Interviewer: The target is the head-tail adaptor protein from Ligilactobacillus.

Target sequence: MVKGLNPARMRKRADFGRLASIGKVNPNTGKAIQGFVADFSIWYGDYTLTLSQRLAYHGLDESLARVIFIRHNTKVTEMYKVQLEGKLYDIQEIQADDGLTADGFDLIALKKVKISGK

Starting nanobody sequence: EVQLVESGGGVVQPGGSLRLSCAASGFTFSTRSLYWYRQAAGIERELIAAINLKGSTNYVDSVKGRFTISRDNSENTMYLQMNSLRAEDTGLYYCARREFIPDGRTPTLTLIWGQGTLVTVSS

Co-folded model of the target and the binder:
């Protein structure tokens, strides 16, 4: 088992999905409403960085919002957006388990995404 | 195992250009953020450019507009195009990837480095 990563801490759900038209129209504008459409959900835990680690990680990647861990899962790829606690994130990096143990964890670095009309 | 190999360094006049390459192996290149660092004599390595798995880029102010980081996931290669080079750009250039150490032995954020490629800007 990976030290510092405790499976009991995976008490929240992460939704993996995409942005798509949800089949509804804004009655004021007549335009299709875009929204997050979940494809699947996985239990996750937060990976807490120390201050030193945050400084080293955040260098040029100031937009990094969170790092989470999940049990190793090959369905999780860079194509997904991730919703956590009602907030939407882009995947910045996936650090997959090195394969040295039978059960491993993947770390996912996340950046916030705004869904407001651009 | 994990390897990062820089190439493309050399001697160039001020105002000149160089293109550095970083060939990667031993990990899933397409899912990782990648970084360029440089080190001048007597100074700690400094982060100068970053590119995430989706191709989004960031730069320090001193190289913005002059340097361009890019990646080719089909060739497992990252690049740094350096234009309008100055004497202050002289140094050893490293590509790097970040590694969390989640196994608990050393709960730190660690960098995996290449050997570096030397860039010398002099008249």
């Amino acid at each position: 088992m990976v030290k510092g990563l405790n499976p009991a801490r995976m008490r929240k759900r992460a939704d993996f999905g995409r942005l798509a038209s949800i089949g509804k129209v804004n009655p004021n504008t007549g335009k299709a409403i875009q929204g997050f459409v979940a494809d699947f959900s996985i239990w996750y835990g937060d990976y807490t960085l120390t201050l030193s680690q945050r400084l080293a990680y955040h260098g040029l990647d100031e937009s990094l919002a969170r790092v989470i861990f999940i049990r190793h899962n090959t369905k999780v790829t860079e194509m997904y957006k991730v919703q956590l606690e009602g907030k939407l994130y882009d995947i910045q990096e996936i650090q997959a388990d090195d394969g040295l143990t039978a059960d491993g964890f993947d770390l996912i670095a996340l950046k916030k995404v705004k869904i407001s009309g651009k | 195992e994990v390897q990062l190999v820089e190439s493309g360094g050399g001697v160039v006049q001020p105002g000149g250009s160089l293109r550095l390459s970083c060939a990667a192996s031993g990990f899933t290149f397409s899912t990782r953020s990648l970084y360029w660092y440089r080190q001048a004599a007597g100074i700690e390595r400094e982060l100068i450019a970053a590119i995430n798995l989706k191709g989004s880029t960031n730069y320090v102010d001193s190289v913005k507009g002059r340097f361009t980081i890019s990646r080719d996931n089909s060739e497992n290669t990252m690049y740094l195009q350096m234009n309008s080079l100055r004497a202050e750009d002289t140094g050893l250039y490293y590509c790097a990837r970040r590694e969390f150490i989640p196994d608990g032995r050393t709960p730190t954020l660690t960098l995996i480095w290449g050997q570096g490629t030397l860039v010398t800007v002099s008249s």

Designer: All the structures and binding outcomes here are computed predictions, with no measurement behind them.

Interviewer: Numbering sequentially along each chain, the first edit is L53M in the binder's CDR2. The leucine rests against target E78, I91, Q92 and E93, and shares a backbone hydrogen bond with Q92. How does methionine do?

Designer: Predicted binding is reduced. The variant has no reliably modelled pose, so its contacts are unknown. Methionine is also hydrophobic, which suggests that leucine's branched shape matters here. The starting design remains the baseline.

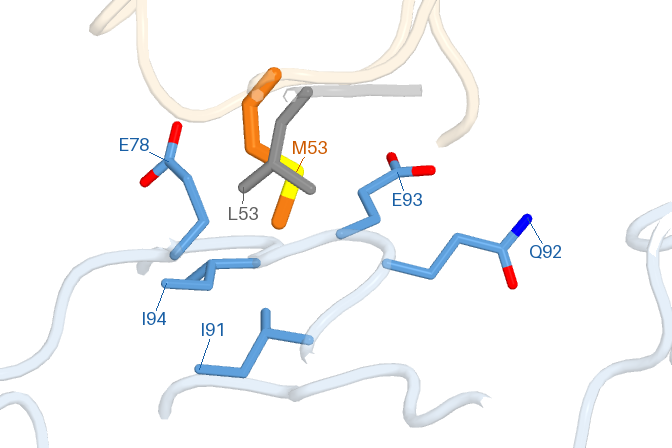
L53M beside target E78, I91, Q92, E93 and I94, with the old side chain gray, the new one orange and target residues blue. These views use one predicted model apiece and draw its polar contacts as dashes; a bond that most other predictions lack is treated as absent in the text.

Interviewer: What about L53R, which puts a positive charge where the leucine meets target E78 and E93?

Designer: Predicted affinity is lower than the baseline's, and the binder's placement is uncertain. Acidic neighbours might seem to invite arginine, but a salt bridge needs suitable geometry, and the long side chain may sacrifice leucine's close fit.

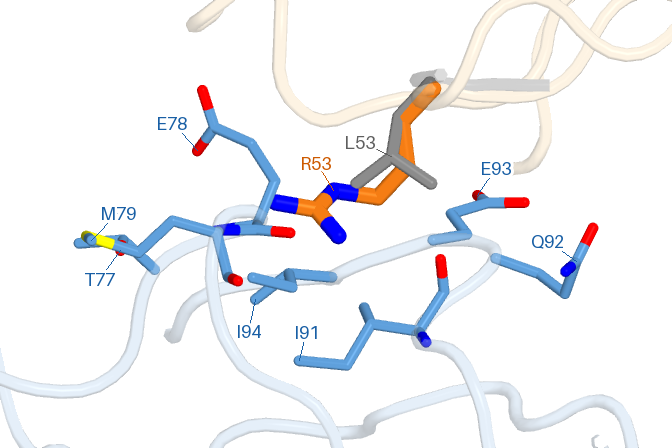
L53R, laid onto the baseline's pose, with target T77 to M79 and I91 to I94.

Interviewer: In CDR1, binder S33 hydrogen-bonds to the backbone of target Q92. What happens with S33N?

Designer: That edit reduces predicted binding and gives no dependable pose. Asparagine can also form hydrogen bonds, but it is longer than serine and may fit less easily against the target backbone in this design.

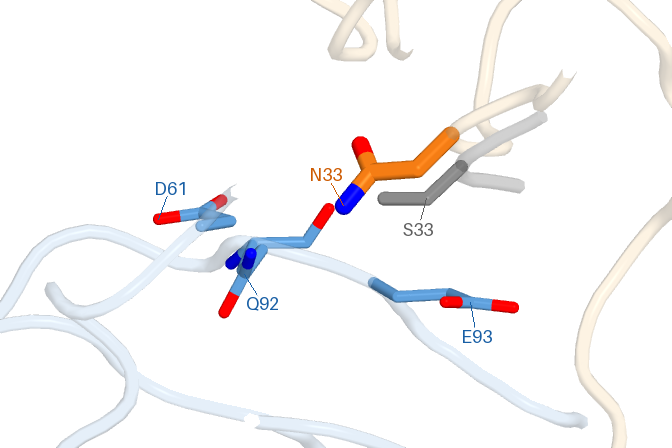
S33N with target D61, Q92 and E93.

Interviewer: Back at the leucine lying against target E78 and I91 to E93, how does L53K fare?

Designer: Lysine gives lower predicted affinity, again without a trustworthy pose. Methionine, arginine and lysine are all longer and more flexible than leucine, so shape is a likelier common explanation than charge. The baseline keeps L53.

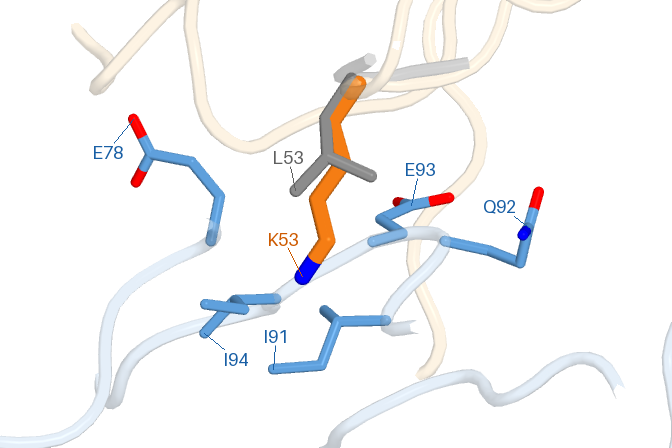
L53K, superimposed on the baseline's pose, with target E78 and I91 to I94.

Interviewer: G104E/L109I changes two CDR3 residues. Binder G104 shares a backbone hydrogen bond with target K3, while binder L109 touches target Q53, A56 and Y57. What is the result?

Designer: Predicted binding is greatly improved, and this variant becomes the baseline. E104 makes a backbone hydrogen bond with target G4, and both touches and hydrogen-bonds to target N6. I109 sits against target L49 and Y57.

Elsewhere, binder R98 gains a salt bridge with target E93, and the backbone of binder T108 bonds to target Y47. The binder gives up hydrogen bonds from R98 to target A56 and from E99 to target Q95, along with F100's contact with target Y57. The loop seems to settle into a better arrangement, though neither edit can be credited alone.

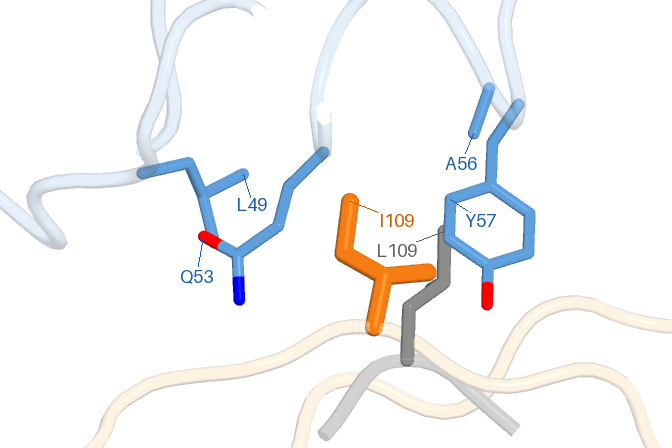
L109I with target L49, Q53, A56 and Y57.

Interviewer: Binder P107, also in CDR3, now leans on target Y47, and its backbone hydrogen-bonds to target Q53. What does P107A do?

Designer: Predicted affinity is higher, so A107 joins the baseline. It keeps the contact with target Y47 and makes backbone-to-backbone hydrogen bonds with target T48 and T50. Proline lacks an amide hydrogen and restricts the backbone, so alanine probably lets the loop pair with this target strand.

Binder P102 also gains contacts with target G4 and Y47. The gain comes even though binder F100 and I101 lose their links to target Y47, E104 loses its backbone bond with target G4, and binder R105 approaches the like-charged target R9.

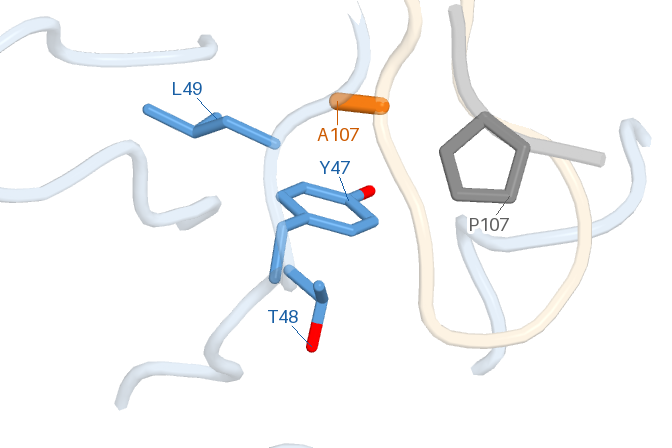
P107A alongside target Y47, T48 and L49.

Interviewer: Next is D103Q/I109H in CDR3. Binder D103 only grazes target K3 and G4. Binder I109 nestles against target L49 and L51, and its backbone pairs with target T50 and S52. How does this compare?

Designer: Predicted binding is sharply reduced, no credible pose emerges, and neither edit is kept. A polar histidine may suit the two target leucines poorly, but losing the aspartate could also alter the loop, and the effects can't be separated.

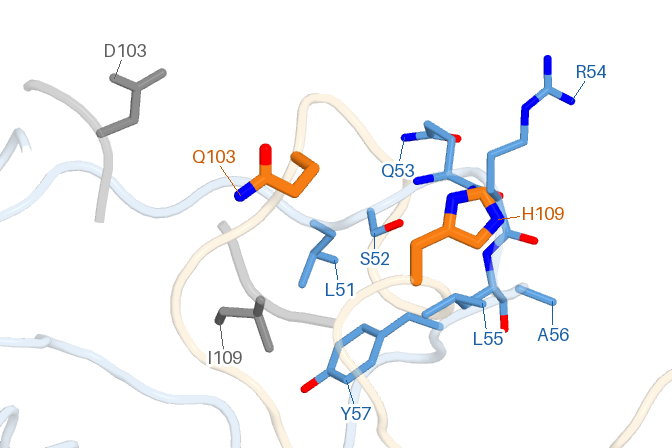
D103Q/I109H, laid onto the baseline's pose, with target L51 through Y57.

Interviewer: Further along CDR3, binder L111 has only a glancing contact with target L55. What about L111R?

Designer: It lowers predicted affinity, so leucine stays. The arginine reaches target Y57, and the backbone of binder I109 gains a hydrogen bond to target Q53, while binder R98 loses its packing against target E93. These contacts don't clearly explain the decline.

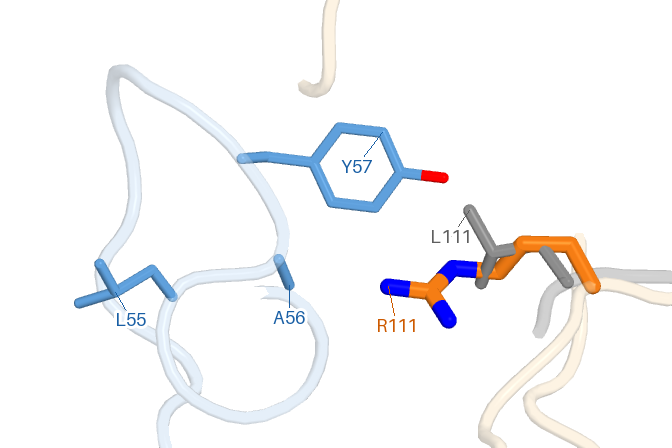
L111R near target L55, A56 and Y57.

Interviewer: Binder T106, in the same loop, rests on target T48. How does T106E turn out?

Designer: Predicted binding is reduced, and the baseline stands. The glutamate touches target T50 instead. Binder R98 gains packing against target Y57, and binder P102 loses contact with target G4. Threonine favors an extended backbone, so it may better support the strand pairing next to it.

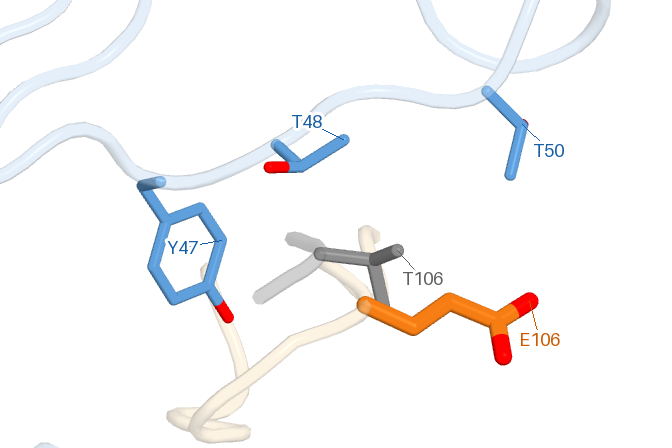
T106E with target Y47, T48 and T50.

Interviewer: Binder F100 in CDR3 lies among target L64, V67, E93, Q95, L107 and A109, with a backbone hydrogen bond to Q95. What does adding a hydroxyl through F100Y do?

Designer: Predicted binding is essentially unchanged, and F100 is retained. Tyrosine keeps the backbone bond and adds a hydrogen bond to target E93, but no longer touches target L64 or L107. Binder S33 gains a hydrogen bond to target Q92, while binder R98 loses its salt bridge and packing with target E93. The gains and losses plausibly cancel.

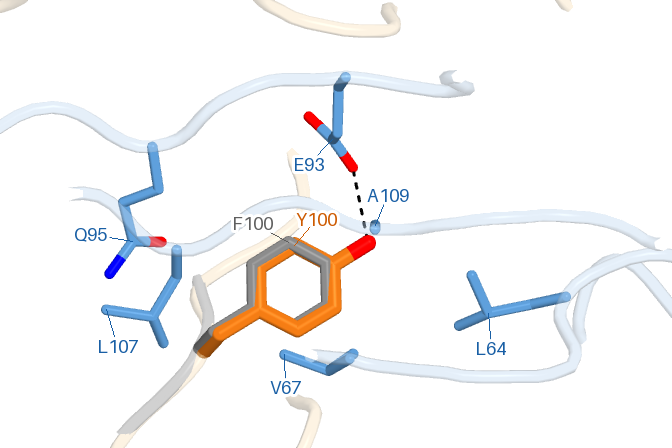
F100Y among target L64, V67, E93, Q95, L107 and A109.

Interviewer: I109V shortens the binder side chain that meets target L49 and L51. Does that matter?

Designer: Predicted affinity stays about level, so the baseline keeps isoleucine. Valine preserves the backbone bonds with target T50 and S52, still touches target L51, and trades target L49 for L55. Both residues are hydrophobic and branch near the backbone, which may be what this strand pairing needs.

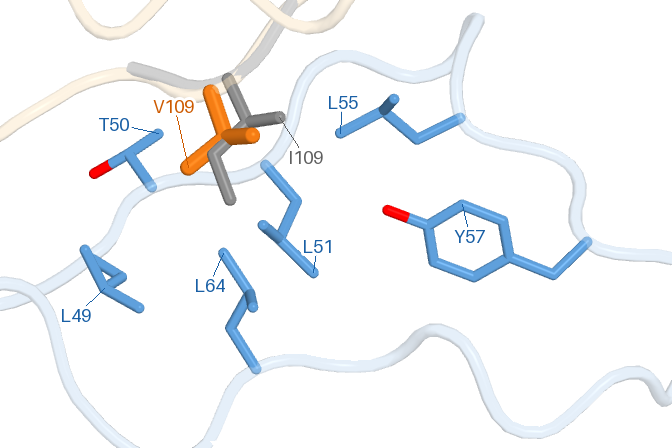
I109V with target L49, T50, L51, L55, Y57 and L64.

Interviewer: And F100I, which removes the binder's ring from the patch around target V67 and L107?

Designer: There is no real change in predicted binding, and the edit isn't carried forward. Isoleucine touches target V67 and L107 and keeps the backbone bond to target Q95, but loses the ring's other contacts. Binder I109 now reaches target L64 and binder R105 touches target R9, while binder P102 leaves target L5. Apparently a sizeable hydrophobic side chain can serve here without being aromatic.

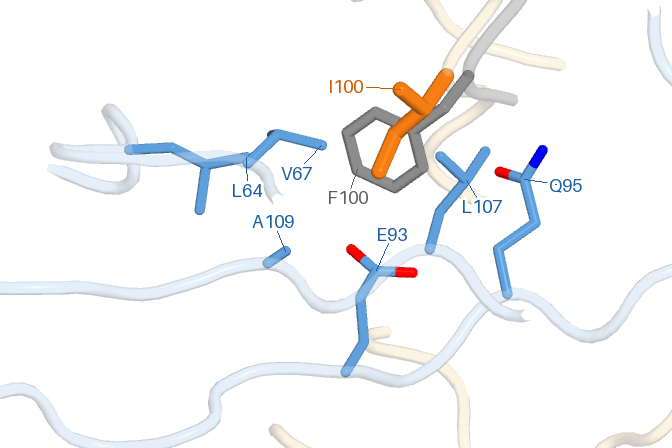
F100I among target L64, V67, E93, Q95, L107 and A109.

Interviewer: S33N/N58Y combines CDR1 and CDR2 edits. In this baseline, binder S33 bonds to the backbone of target Q92, touches target E93 and bonds to it through its own backbone. Binder N58 just brushes target D61 and E62. What happens?

Designer: The pair leaves predicted binding about unchanged, and neither edit is adopted. N33 keeps the links to target E93 but loses the bond to Q92, and Y58 lies against target G59 and L60. Binder N52 also reaches target L60, and binder R98 bonds to target Q92. Meanwhile, binder R32 loses its hydrogen bond to target Q95, and binder L47 and L53 lose contact with target L60 and I91, respectively.

S33N alone reduces predicted binding in the starting design. Tyrosine may offset that cost, or the altered CDR3 may make asparagine more tolerable.

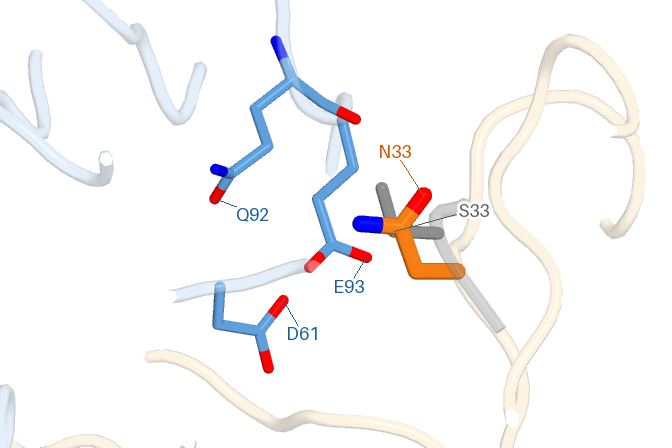
S33N beside target D61, Q92 and E93.

Interviewer: Binder S56 in CDR2 makes no consistent contact with the target. What comes of S56Y?

Designer: Predicted affinity is much the same, and serine stays. Tyrosine finds no lasting contact either, so this position probably contributes little to the interface.

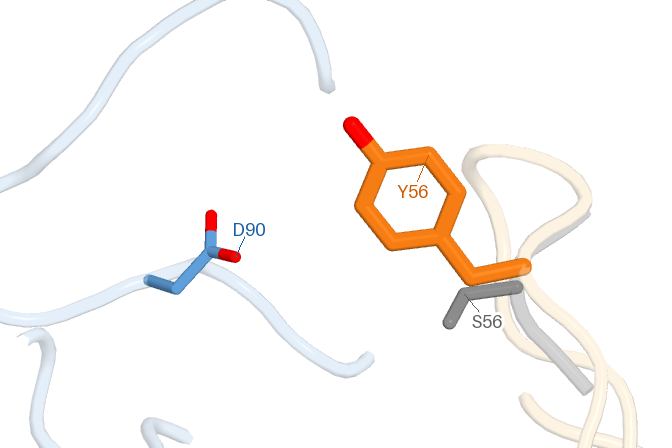
S56Y with target D90.

Interviewer: Binder R32 in CDR1 forms a salt bridge with target E93, and both touches and hydrogen-bonds to target Q95. How does R32Y fare?

Designer: Predicted affinity is much lower, so the baseline keeps arginine. Tyrosine still touches target Q95 but makes neither the salt bridge nor the hydrogen bond. Binder K54 gains a bond to the backbone of target E78, and binder R98 shifts its packing from target L64 to Y57. The likeliest cause is the loss of arginine's charged and polar interactions, which the neutral ring doesn't replace.

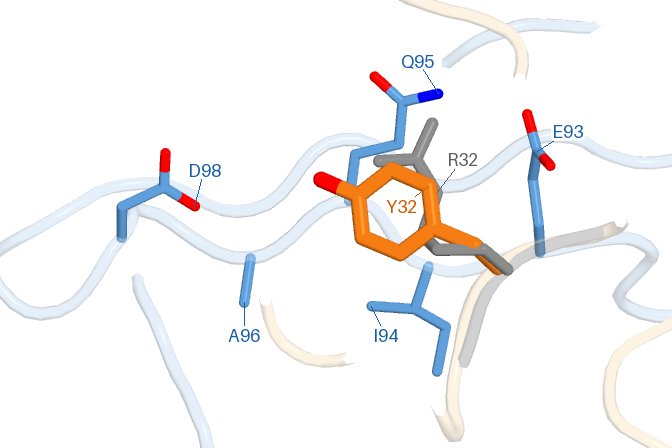
R32Y with target E93, I94, Q95, A96 and D98.

Interviewer: Which design comes out best overall?

Designer: It is the variant carrying G104E/P107A/L109I, with predicted binding greatly improved over the start and a confidently modelled interface.

Final sequence: EVQLVESGGGVVQPGGSLRLSCAASGFTFSTRSLYWYRQAAGIERELIAAINLKGSTNYVDSVKGRFTISRDNSENTMYLQMNSLRAEDTGLYYCARREFIPDERTATITLIWGQGTLVTVSS

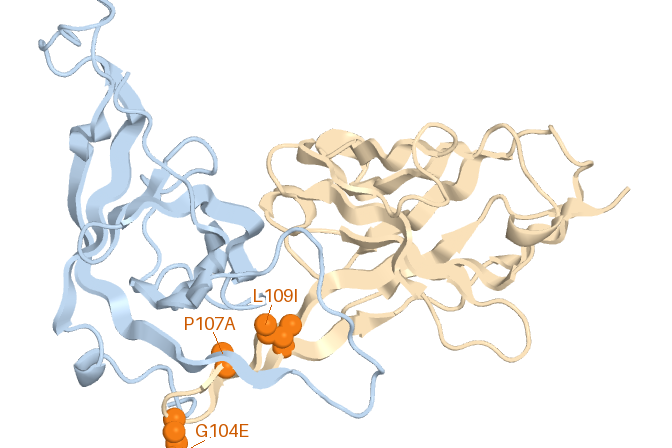
The whole final complex, with the target pale blue, the binder pale orange and the side chains that differ from the start as orange spheres.

Interviewer: What does this target want from a binder?

Designer: The predictions favor a hold on two stretches of target strand. Along target D90 to Q95, binder T31 and S33 hydrogen-bond to the target backbone, and binder R32, R98 and K54 supply positive charges for target E93 and D90. Binder position 53 favors a compact, branched leucine.

Along target Y47 to S52, they favor a CDR3 backbone free to pair with the target, with threonine at binder position 106, alanine at 107 and isoleucine or valine at 109. Binder position 100 covers the patch around target V67, where phenylalanine, tyrosine and isoleucine perform similarly. Glutamate at binder position 104 belongs to the favored design, though its own contribution is unresolved.

The predictions argue against proline at binder position 107, long flexible side chains at 53, glutamate at 106 and arginine at 111, and most strongly against R32Y and the D103Q/I109H pair.